The target is an SH3 domain-containing protein from Staphylococcaceae.

Target sequence: MAKNTHGILWKKEKATFTCKTVDLEGKQSFIYTRYHGPWTGWEIAGRLYYGQSVNYDEIYDFDGYIWIAWTVSSGARVYMPIGNSASNGQRSGDA

Starting antibody Fv, VH and VL: VH: EVQLVESGAEVKKPGASVKVSCKASGYTRTSSYIHWVRQAPGQRLEWMGWISIYPPGTKYSQKFQDRVTITRDTSASTAYMELSSLRSEDTAIYYCARGTLPFHDSGDLFGSDIMAYWGQGTLVTVSS VL: QSALTQPASVSGSPGQSITISCTGTSSDIGGYEIVSWFQQHPGKAPKLMLYDVSIRPSGVSSRFSGSKSGNTASLTISGLQAEDEADYYCSSYASGNKYVFGGGTKLTVL

Folding the sequences together gives this model.
Amino acid sequence: MAKNTHGILWKKEKATFTCKTVDLEGKQSFIYTRYHGPWTGWEIAGRLYYGQSVNYDEIYDFDGYIWIAWTVSSGARVYMPIGNSASNGQRSGDA
Amino acid sequence: EVQLVESGAEVKKPGASVKVSCKASGYTRTSSYIHWVRQAPGQRLEWMGWISIYPPGTKYSQKFQDRVTITRDTSASTAYMELSSLRSEDTAIYYCARGTLPFHDSGDLFGSDIMAYWGQGTLVTVSS
Amino acid sequence: QSALTQPASVSGSPGQSITISCTGTSSDIGGYEIVSWFQQHPGKAPKLMLYDVSIRPSGVSSRFSGSKSGNTASLTISGLQAEDEADYYCSSYASGNKYVFGGGTKLTVL
């Protein structure tokens, strides 16, 4: 990865991510997507539920998470965390 | 240890403005809001707005958006809340609050900006 | 927007369990899993007891638990103790990247 104009590690990566997130009881769950950037403080855009897939084109390492990004049909750019930076690439789904 | 220290109590006349400061310490690399919350005597907590340190941004409650300005001084790790056109009903304790989530190993990434750490509160009294 | 709805007061005896409700709309509690609960003793700043519906910060007793169904979040305090007597507030993330508090509940331990 290389740093972008904001000093955030990123790279181009085109792949499909399938959500496999479960809650603390092991039940199927979801991940919030965000507008504007790879940060959990940004406005929530939507949800990706267990078993749903997205085709992303960018990956980021920021705020202790690995994030993917893509453009939705409205033209908006959305960002979603898929794993912890310290987890050696462990992710909450298949990509 | 995270600490939030607010400026001292203030007495103001109607029509004036007040600017309360909130100095944060013990924070490292975080992407959290500083929230401002007020509480009139004997009444509920009221969210006024937040300011983001990184990336920069603000959001205000619709009730206060015409009278409140939240700012920060990055060099001093200090946020400010300024409330203008004061009325007697603005008599309240004004809190700053801040937080960040630790990393979770769960796949349930509910990223939230929480109000984990609170200042001691600043009493602002508005009287003629 | 409008405050989240909480009962004005609840009471219980030492050792019992009590539940405090917090009802909002699809624009806040119903739309997001981002609910916090705060305990406030007289003259003190609020203390975070739960966040993200059910997660306890370090140092908060396991007697405090949380849940959510639809537009209603709940705080349950088990093994009620005299020091639990306080005001309790819920808060939620709301549409537009805003936050909202409930009206508060006074808990009395009899």
């Amino acid at each position: 990865m290389a740093k972008n104009t904001h000093g955030i590690l990123w790279k181009k990566e085109k792949a499909t991510f399938t959500c496999k997130t479960v809650d603390l009881e092991g039940k199927q769950s979801f991940i919030y997507t965000r507008y504007h950037g790879p940060w959990t403080g940004w406005e929530i855009a939507g949800r990706l539920y267990y078993g749903q897939s997205v085709n992303y084109d960018e990956i980021y390492d920021f705020d202790g998470y690995i994030w993917i990004a893509w453009t939705v049909s409205s033209g908006a750019r959305v960002y979603m965390p898929i794993g912890n930076s310290a987890s050696n690439g462990q992710r909450s789904g298949d990509a | 240890e995270v600490q939030l220290v607010e400026s001292g109590a203030e007495v103001k006349k109607p029509g004036a403005s007040v600017k309360v400061s909130c100095k944060a310490s013990g924070y490292t690399r975080t992407s959290s809001y500083i929230h401002w919350v007020r509480q009139a005597p004997g009444q509920r907590l009221e969210w006024m707005g937040w300011i983001s340190i990184y990336p920069p941004g603000t959001k205000y409650s619709q009730k206060f958006q015409d009278r409140v300005t939240i700012t920060r001084d990055t060099s001093a790790s200090t946020a400010y809340m300024e409330l203008s056109s004061l009325r007697s009903e603005d008599t309240a304790i004004y809190y700053c609050a801040r937080g960040t989530l630790p990393f979770h190993d769960s796949g349930d990434l509910f990223g939230s900006d929480i109000m984990a750490y609170w200042g001691q509160g600043t009493l602002v009294t508005v009287s003629s | 927007q409008s405050a989240l709805t909480q009962p004005a007061s609840v009471s219980g005896s030492p050792g019992q369990s009590i539940t405090i409700s917090c009802t909002g709309t699809s624009s806040d509690i119903g739309g997001y899993e981002i609910v916090s609960w705060f305990q406030q003793h007289p003259g003190k700043a609020p203390k975070l007891m739960l966040y993200d519906v059910s997660i306890r910060p370090s140092g908060v007793s396991s007697r405090f638990s949380g849940s959510k169904s639809g537009n209603t979040a709940s705080l349950t305090i088990s093994g009620l103790q005299a020091e639990d007597e306080a005001d309790y507030y819920c808060s939620s993330y709301a549409s537009g990247n805003k936050y909202v508090f409930g009206g508060g509940t006074k808990l009395t331990v009899l």

All structures and binding effects described here are computed; none is measured.

The first trial makes three VH edits: D to Y at position 108, L to K at position 109 and S to E at position 112 (chains are numbered sequentially, and residues without VH or VL are the target's). The binder is predicted to hold on more tightly than the starting design, which has no reliable pose. VH E112 rests against Y32 and forms a salt bridge with R34, while VH Y108 and VH K109 only graze the target around T21. The charge pair may anchor the loop, although its effect is not isolated. This variant becomes the incumbent.

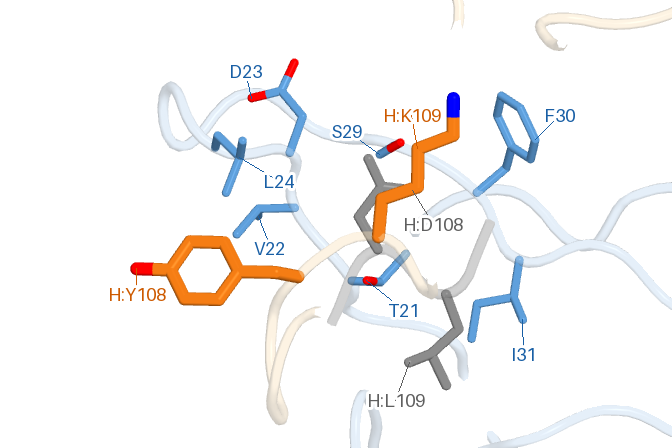
VH D to Y at position 108 and L to K at position 109 near T21, V22 and F30, with old side chains gray, new ones orange and target residues blue. Only one of the repeated predictions is pictured each time, with dashes for its possible hydrogen bonds; the text goes by what most predictions agree on, which may be fewer bonds.

Next come VL E to F at position 33 and Y to R at position 93, which in the model seem very unfavorable to binding. VL E33 pairs with R47, and VL Y93 lies against I44 and hydrogen-bonds to its backbone. Removing both acid and ring plausibly explains why the variant cannot be confidently placed.

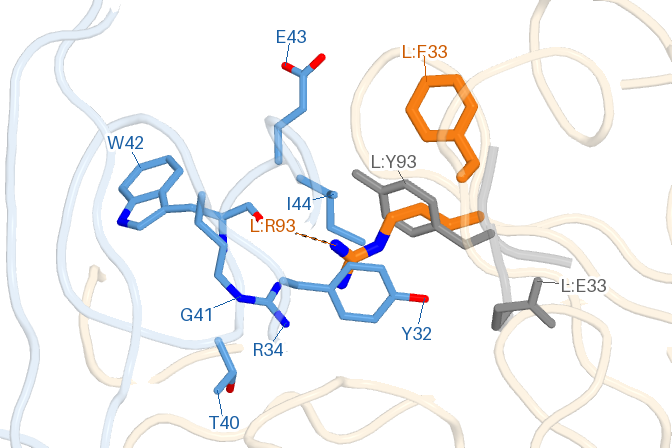
VL E to F at position 33 and Y to R at position 93, near Y32 and I44.

VH S to L at position 31 with VL N to H at position 97 brings a predicted loss in complex formation. In the incumbent, VH S31 hydrogen-bonds to D63 and VL N97 to the G41 backbone. Larger replacements may disturb these bonds, but the new pose is too uncertain to tell.

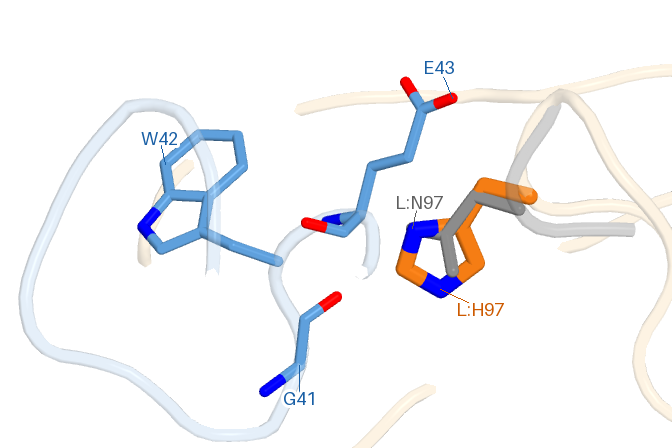
VL N to H at position 97, beside G41, W42 and E43.

The variant with VH S to R at position 106 and VL N to D at position 97 is expected to bind far less tightly. No dependable pose emerges. VH S106 has no stable contact to lose, whereas VL N97 bonds to G41 and lies against E43. Aspartate lacks the amide's hydrogen-bond donor and could repel E43, though the arginine may also contribute.

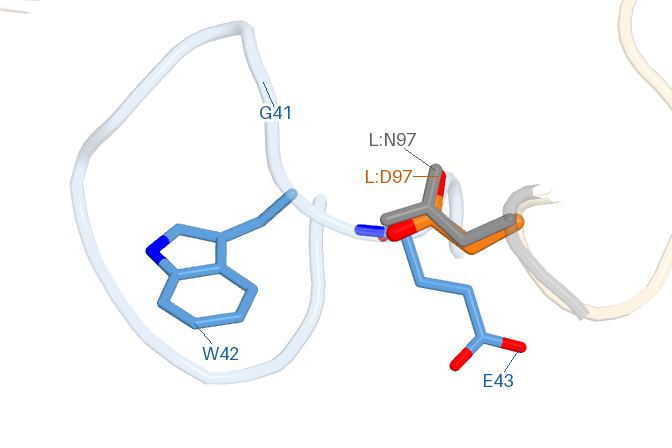
VL N to D at position 97, beside G41, W42 and E43.

VH Y to L at position 33 and VL E to D at position 33 greatly stabilize the modelled complex. VH L33 trades a hydrogen bond to G41 for packing against it. VL D33 gives up contact with F30 but keeps the R47 salt bridge and its backbone bond to Y32. Elsewhere, VH K109 gains a backbone pairing with V22, and VH F110 meets G83. The smaller side chains perhaps let the loops seat better. Both edits join the incumbent.

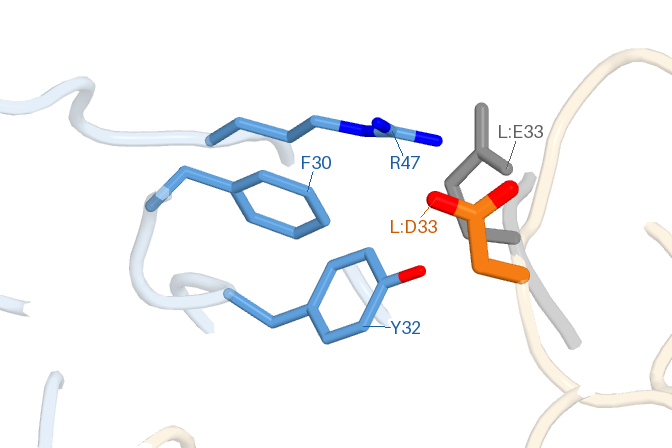
VL E to D at position 33, with F30, Y32 and R47.

Modelled next are VH S to N at position 32, P to D at position 102 and F to L at position 103, which appear to impair binding severely. VH N32 gains a bond to the T40 backbone, but VH D102 finds no lasting partner, and VH L103 loses the ring's packing against Y65 and N84. The backbone bonds from VH G107 and VH K109 to V22 also disappear, suggesting a wider disturbance of CDR-H3.

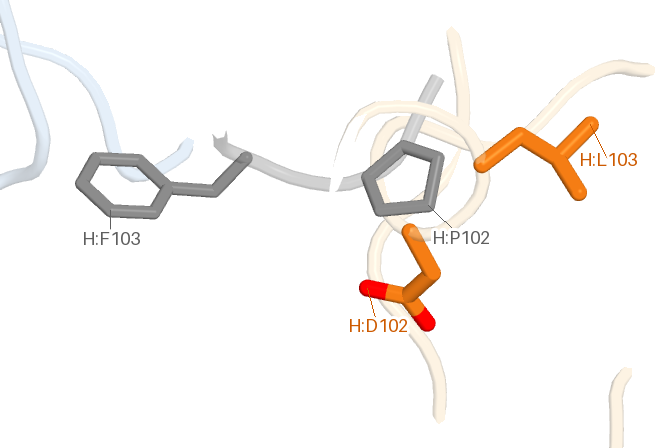
VH P to D at position 102 and F to L at position 103, with the old binder overlaid on the new pose.

After VH L to I at position 101 and VL G to R at position 31, the binder is predicted to hold on more tightly. VH I101 packs against T40, where leucine had no consistent contact, perhaps because isoleucine branches nearer the backbone. VL R31 preserves the backbone bond to R47. The gain comes despite VL K68 nearing the like-charged R47 and VH L33 leaving G41. Both edits are kept.

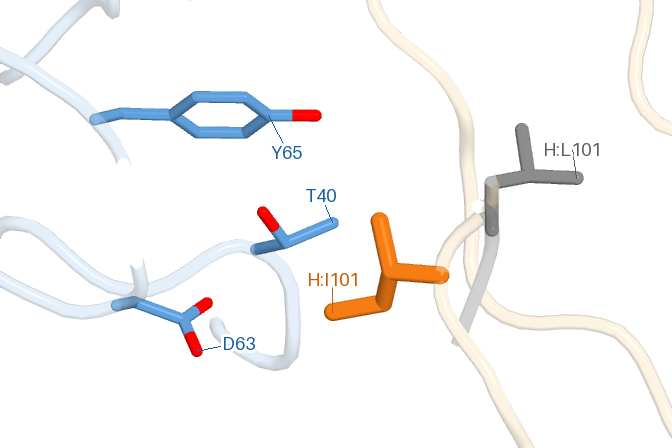
VH L to I at position 101, with T40, D63 and Y65.

Placed in the incumbent, VH H to N at position 104, G to S at position 107 and F to L at position 110 seem strongly unfavorable to predicted binding. VH F110 spans I31, Y65, P81, I82, G83 and S92; the smaller leucine retains only Y65 and P81. VH N104 loses the backbone bond to N84, VH S107 loses the one to V22, and the binder shifts. Any of these losses could matter.

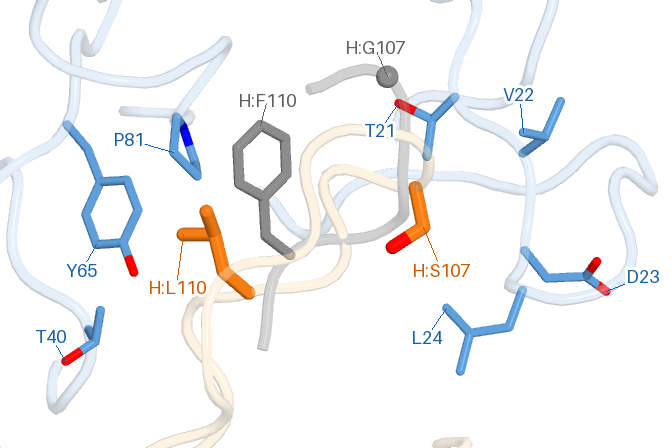
VH G to S at position 107 and F to L at position 110, near V22, Y65 and P81.

For VH I to D at position 101, VH G to V at position 107 and VL Y to R at position 32, the computed consequence is a large loss. The binder no longer has a credible placement. Charges replace the side chains lying against T40 and I44, and valine may hinder the backbone geometry that lets VH G107 pair with V22.

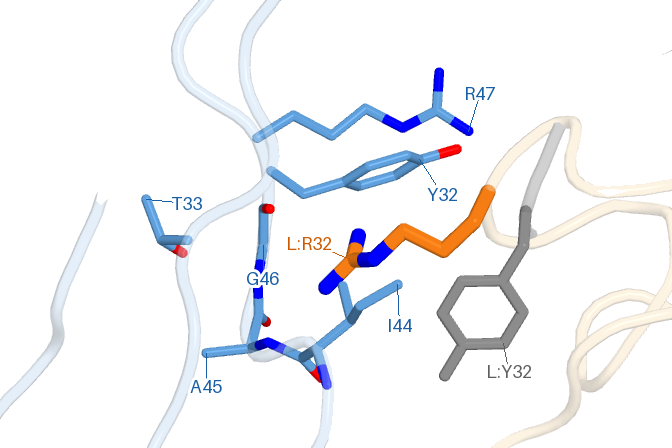
VL Y to R at position 32, overlaid on the earlier pose near I44 and R47.

The variant with VH T to E at position 100 is expected to bind more tightly than the incumbent. Neither residue touches the target consistently, so the contacts do not explain the gain. The edit is carried forward.

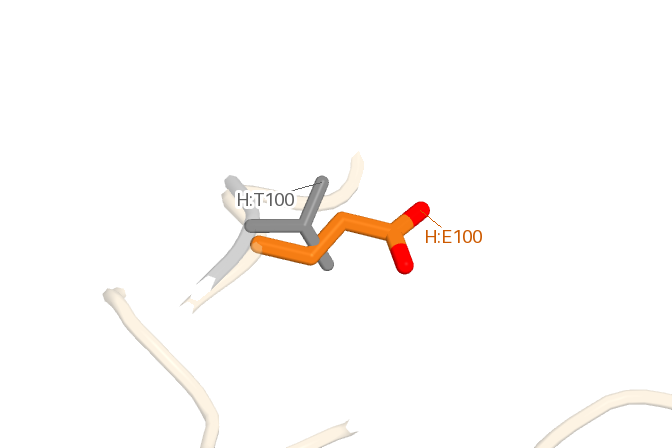
VH T to E at position 100, with no target residue near enough to draw.

VH F to M at position 110 and VL G to R at position 96 greatly destabilize the predicted complex. Like leucine, VH M110 keeps only Y65 and P81, suggesting that this patch needs a broad ring as well as hydrophobicity. VL R96 loses the backbone bond to E43, and VH S31, VH L33 and VH W50 lose contacts with W39.

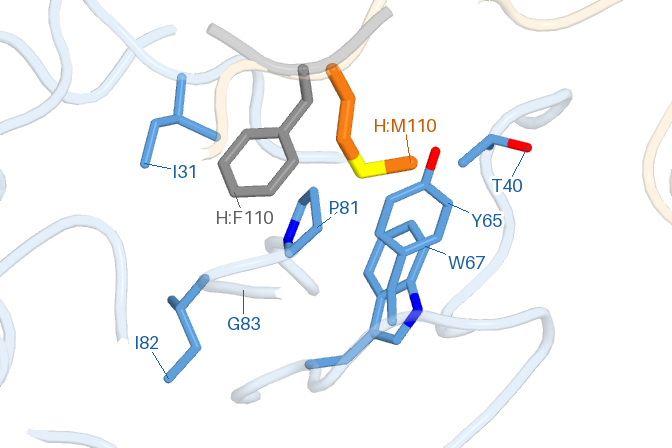
VH F to M at position 110, with I31, Y65 and P81.

The next trial models VH P to F at position 55, VH Y to G at position 108 and VL D to E at position 33, which appear to impair binding greatly. VH F55 adds contacts with H6 and I8, but glycine cannot replace the packing that VH Y108 now makes along V22, D23 and L24. VL E33 regains F30 while losing the R47 salt bridge. The losses apparently outweigh the added packing.

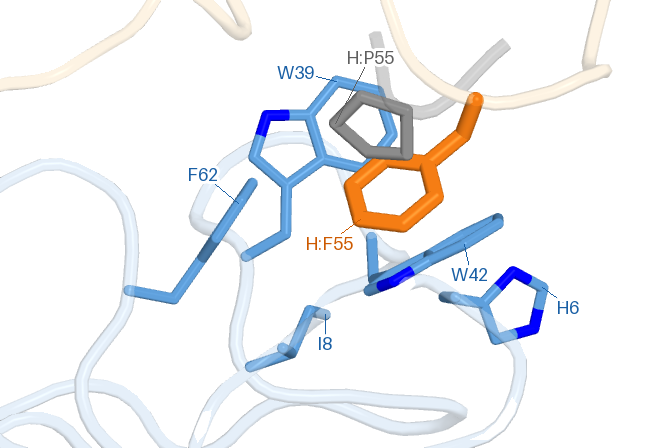
VH P to F at position 55, with H6, I8, W39, W42 and F62.

After VH Y to N at position 108, the binder is predicted to hold on more loosely. VH N108 meets S92 instead of V22, D23 and L24. VH F103 also leaves G64 and Y65, and VH H104 leaves L24. This lone edit suggests that the tyrosine both covers the target loop and supports its own neighbors.

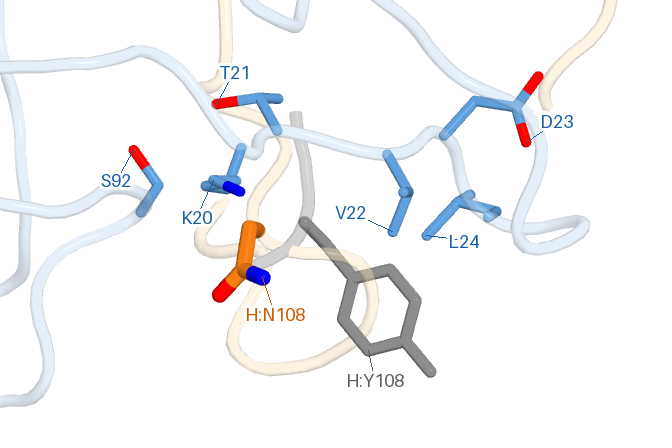
VH Y to N at position 108, with V22, D23, L24 and S92.

Together, VH Y to G at position 108 and VL N to H at position 97 seem highly unfavorable in the model. VL H97 keeps the G41 bond and adds another to the E43 backbone. However, VH G108 only skims the target, and packing against W39, F62 and G64 is lost elsewhere. The missing tyrosine is a plausible cause, though not an isolated one.

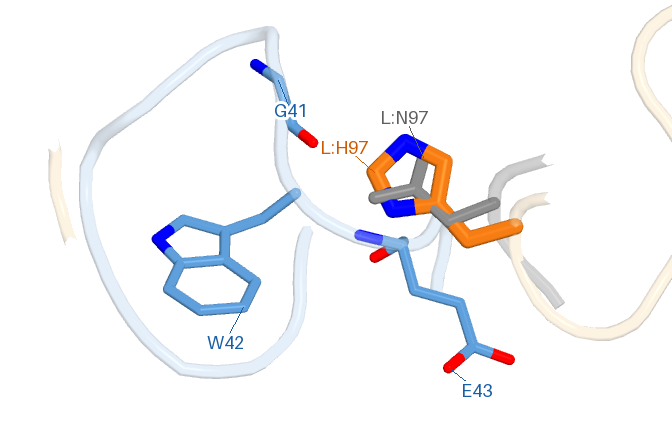
VL N to H at position 97, with G41, W42 and E43.

VH P to V at position 102, Y to V at position 108 and E to Q at position 112 bring a large predicted loss. VH V102 has no regular partner, and VH V108 makes only glancing contact. VH Q112 hydrogen-bonds to R34 and the T40 backbone, but a neutral amide cannot preserve the salt bridge, so both packing and charge attraction probably suffer.

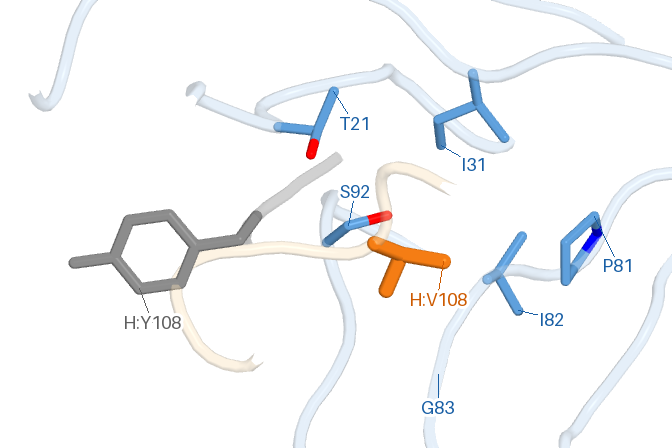
VH Y to V at position 108 near T21 and S92, with the old binder overlaid on the new pose.

The variant with VL G to Y at position 96 is expected to bind less tightly. The backbone bond to E43 survives and VH S31 gains packing against D63, so the contacts offer no clear reason. This loop may simply prefer glycine's flexibility.

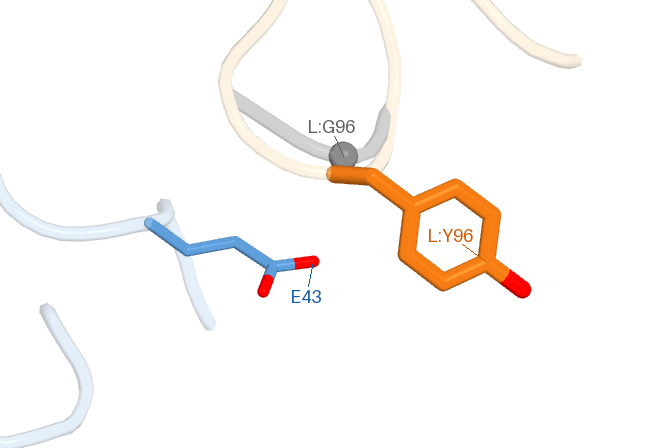
VL G to Y at position 96, beside E43.

VH S to V at position 31 strongly destabilizes the computed complex. Serine hydrogen-bonds to D63 and, through its backbone, to W39. Valine touches W39, F62 and D63 but makes neither bond, and VL G96 also loses its bond to E43. Nonpolar bulk seems a poor substitute for a small hydroxyl beside this acid.

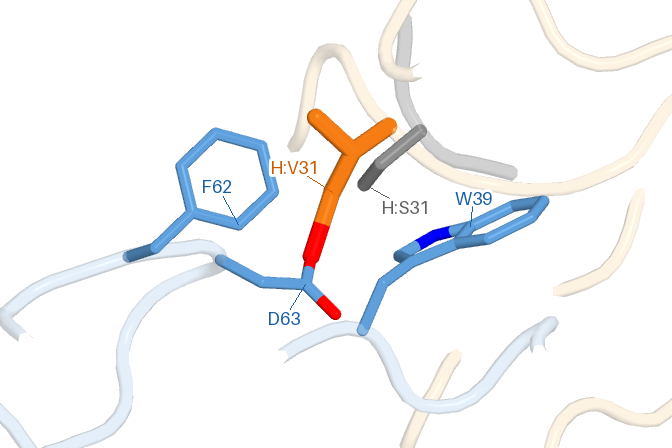
VH S to V at position 31, with W39, F62 and D63.

Modelled together, VH Y to F at position 54, VH G to Q at position 107 and VL G to Y at position 96 appear to impair binding sharply. Lacking the hydroxyl, VH F54 loses the bond to the H6 backbone, though it picks up I8. VH Q107 touches L24 but no longer pairs with V22, and VL Y96 only brushes E43. Contacts with W39 also thin out, and new ones with T40, D63 and Y65 apparently do not compensate.

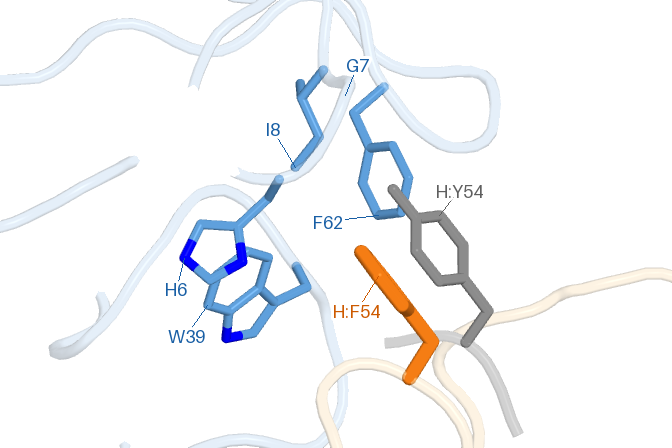
VH Y to F at position 54, with H6, I8 and F62.

The best design is therefore the incumbent established by VH T to E at position 100. Its new residues are L33, E100, I101, Y108, K109 and E112 in VH, and R31 and D33 in VL. It has a confidently modelled interface and is predicted to bind far better than the start.

Final sequence: VH: EVQLVESGAEVKKPGASVKVSCKASGYTRTSSLIHWVRQAPGQRLEWMGWISIYPPGTKYSQKFQDRVTITRDTSASTAYMELSSLRSEDTAIYYCARGEIPFHDSGYKFGEDIMAYWGQGTLVTVSS VL: QSALTQPASVSGSPGQSITISCTGTSSDIGRYDIVSWFQQHPGKAPKLMLYDVSIRPSGVSSRFSGSKSGNTASLTISGLQAEDEADYYCSSYASGNKYVFGGGTKLTVL

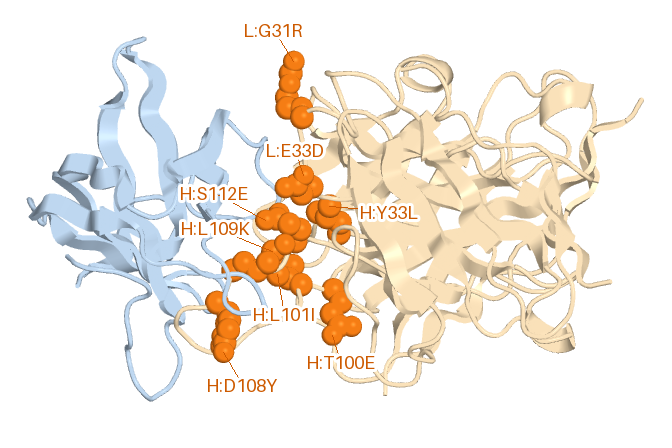
The final complex, with the target pale blue, the binder pale orange and side chains that differ from the start as orange spheres.

Against this target, the predictions favor an aromatic CDR-H3: VH F103 against G64 and Y65, VH Y108 along V22 to L24, and VH F110 across the patch around I31 and P81. They also favor glycine at VH 107, whose backbone joins that of VH K109 in pairing with V22. Acids suit the target's arginines, with VH E112 facing R34 and the short VL D33 facing R47.

Around these, the favored design packs VH L33, VH W50 and VH P55 against W39, and VL Y32 and VL Y93 against I44. It keeps hydrogen-bonding side chains at VH S31, VH Y54 and VL N97, and glycine at VL 96. The predictions argue against shrinking the aromatics, neutralizing the paired acids or enlarging the small contact residues, even when new contacts appear. Single edits support this most directly at VH 31, VH 108 and VL 96; the other preferences are inferred from combined edits and modelled contacts.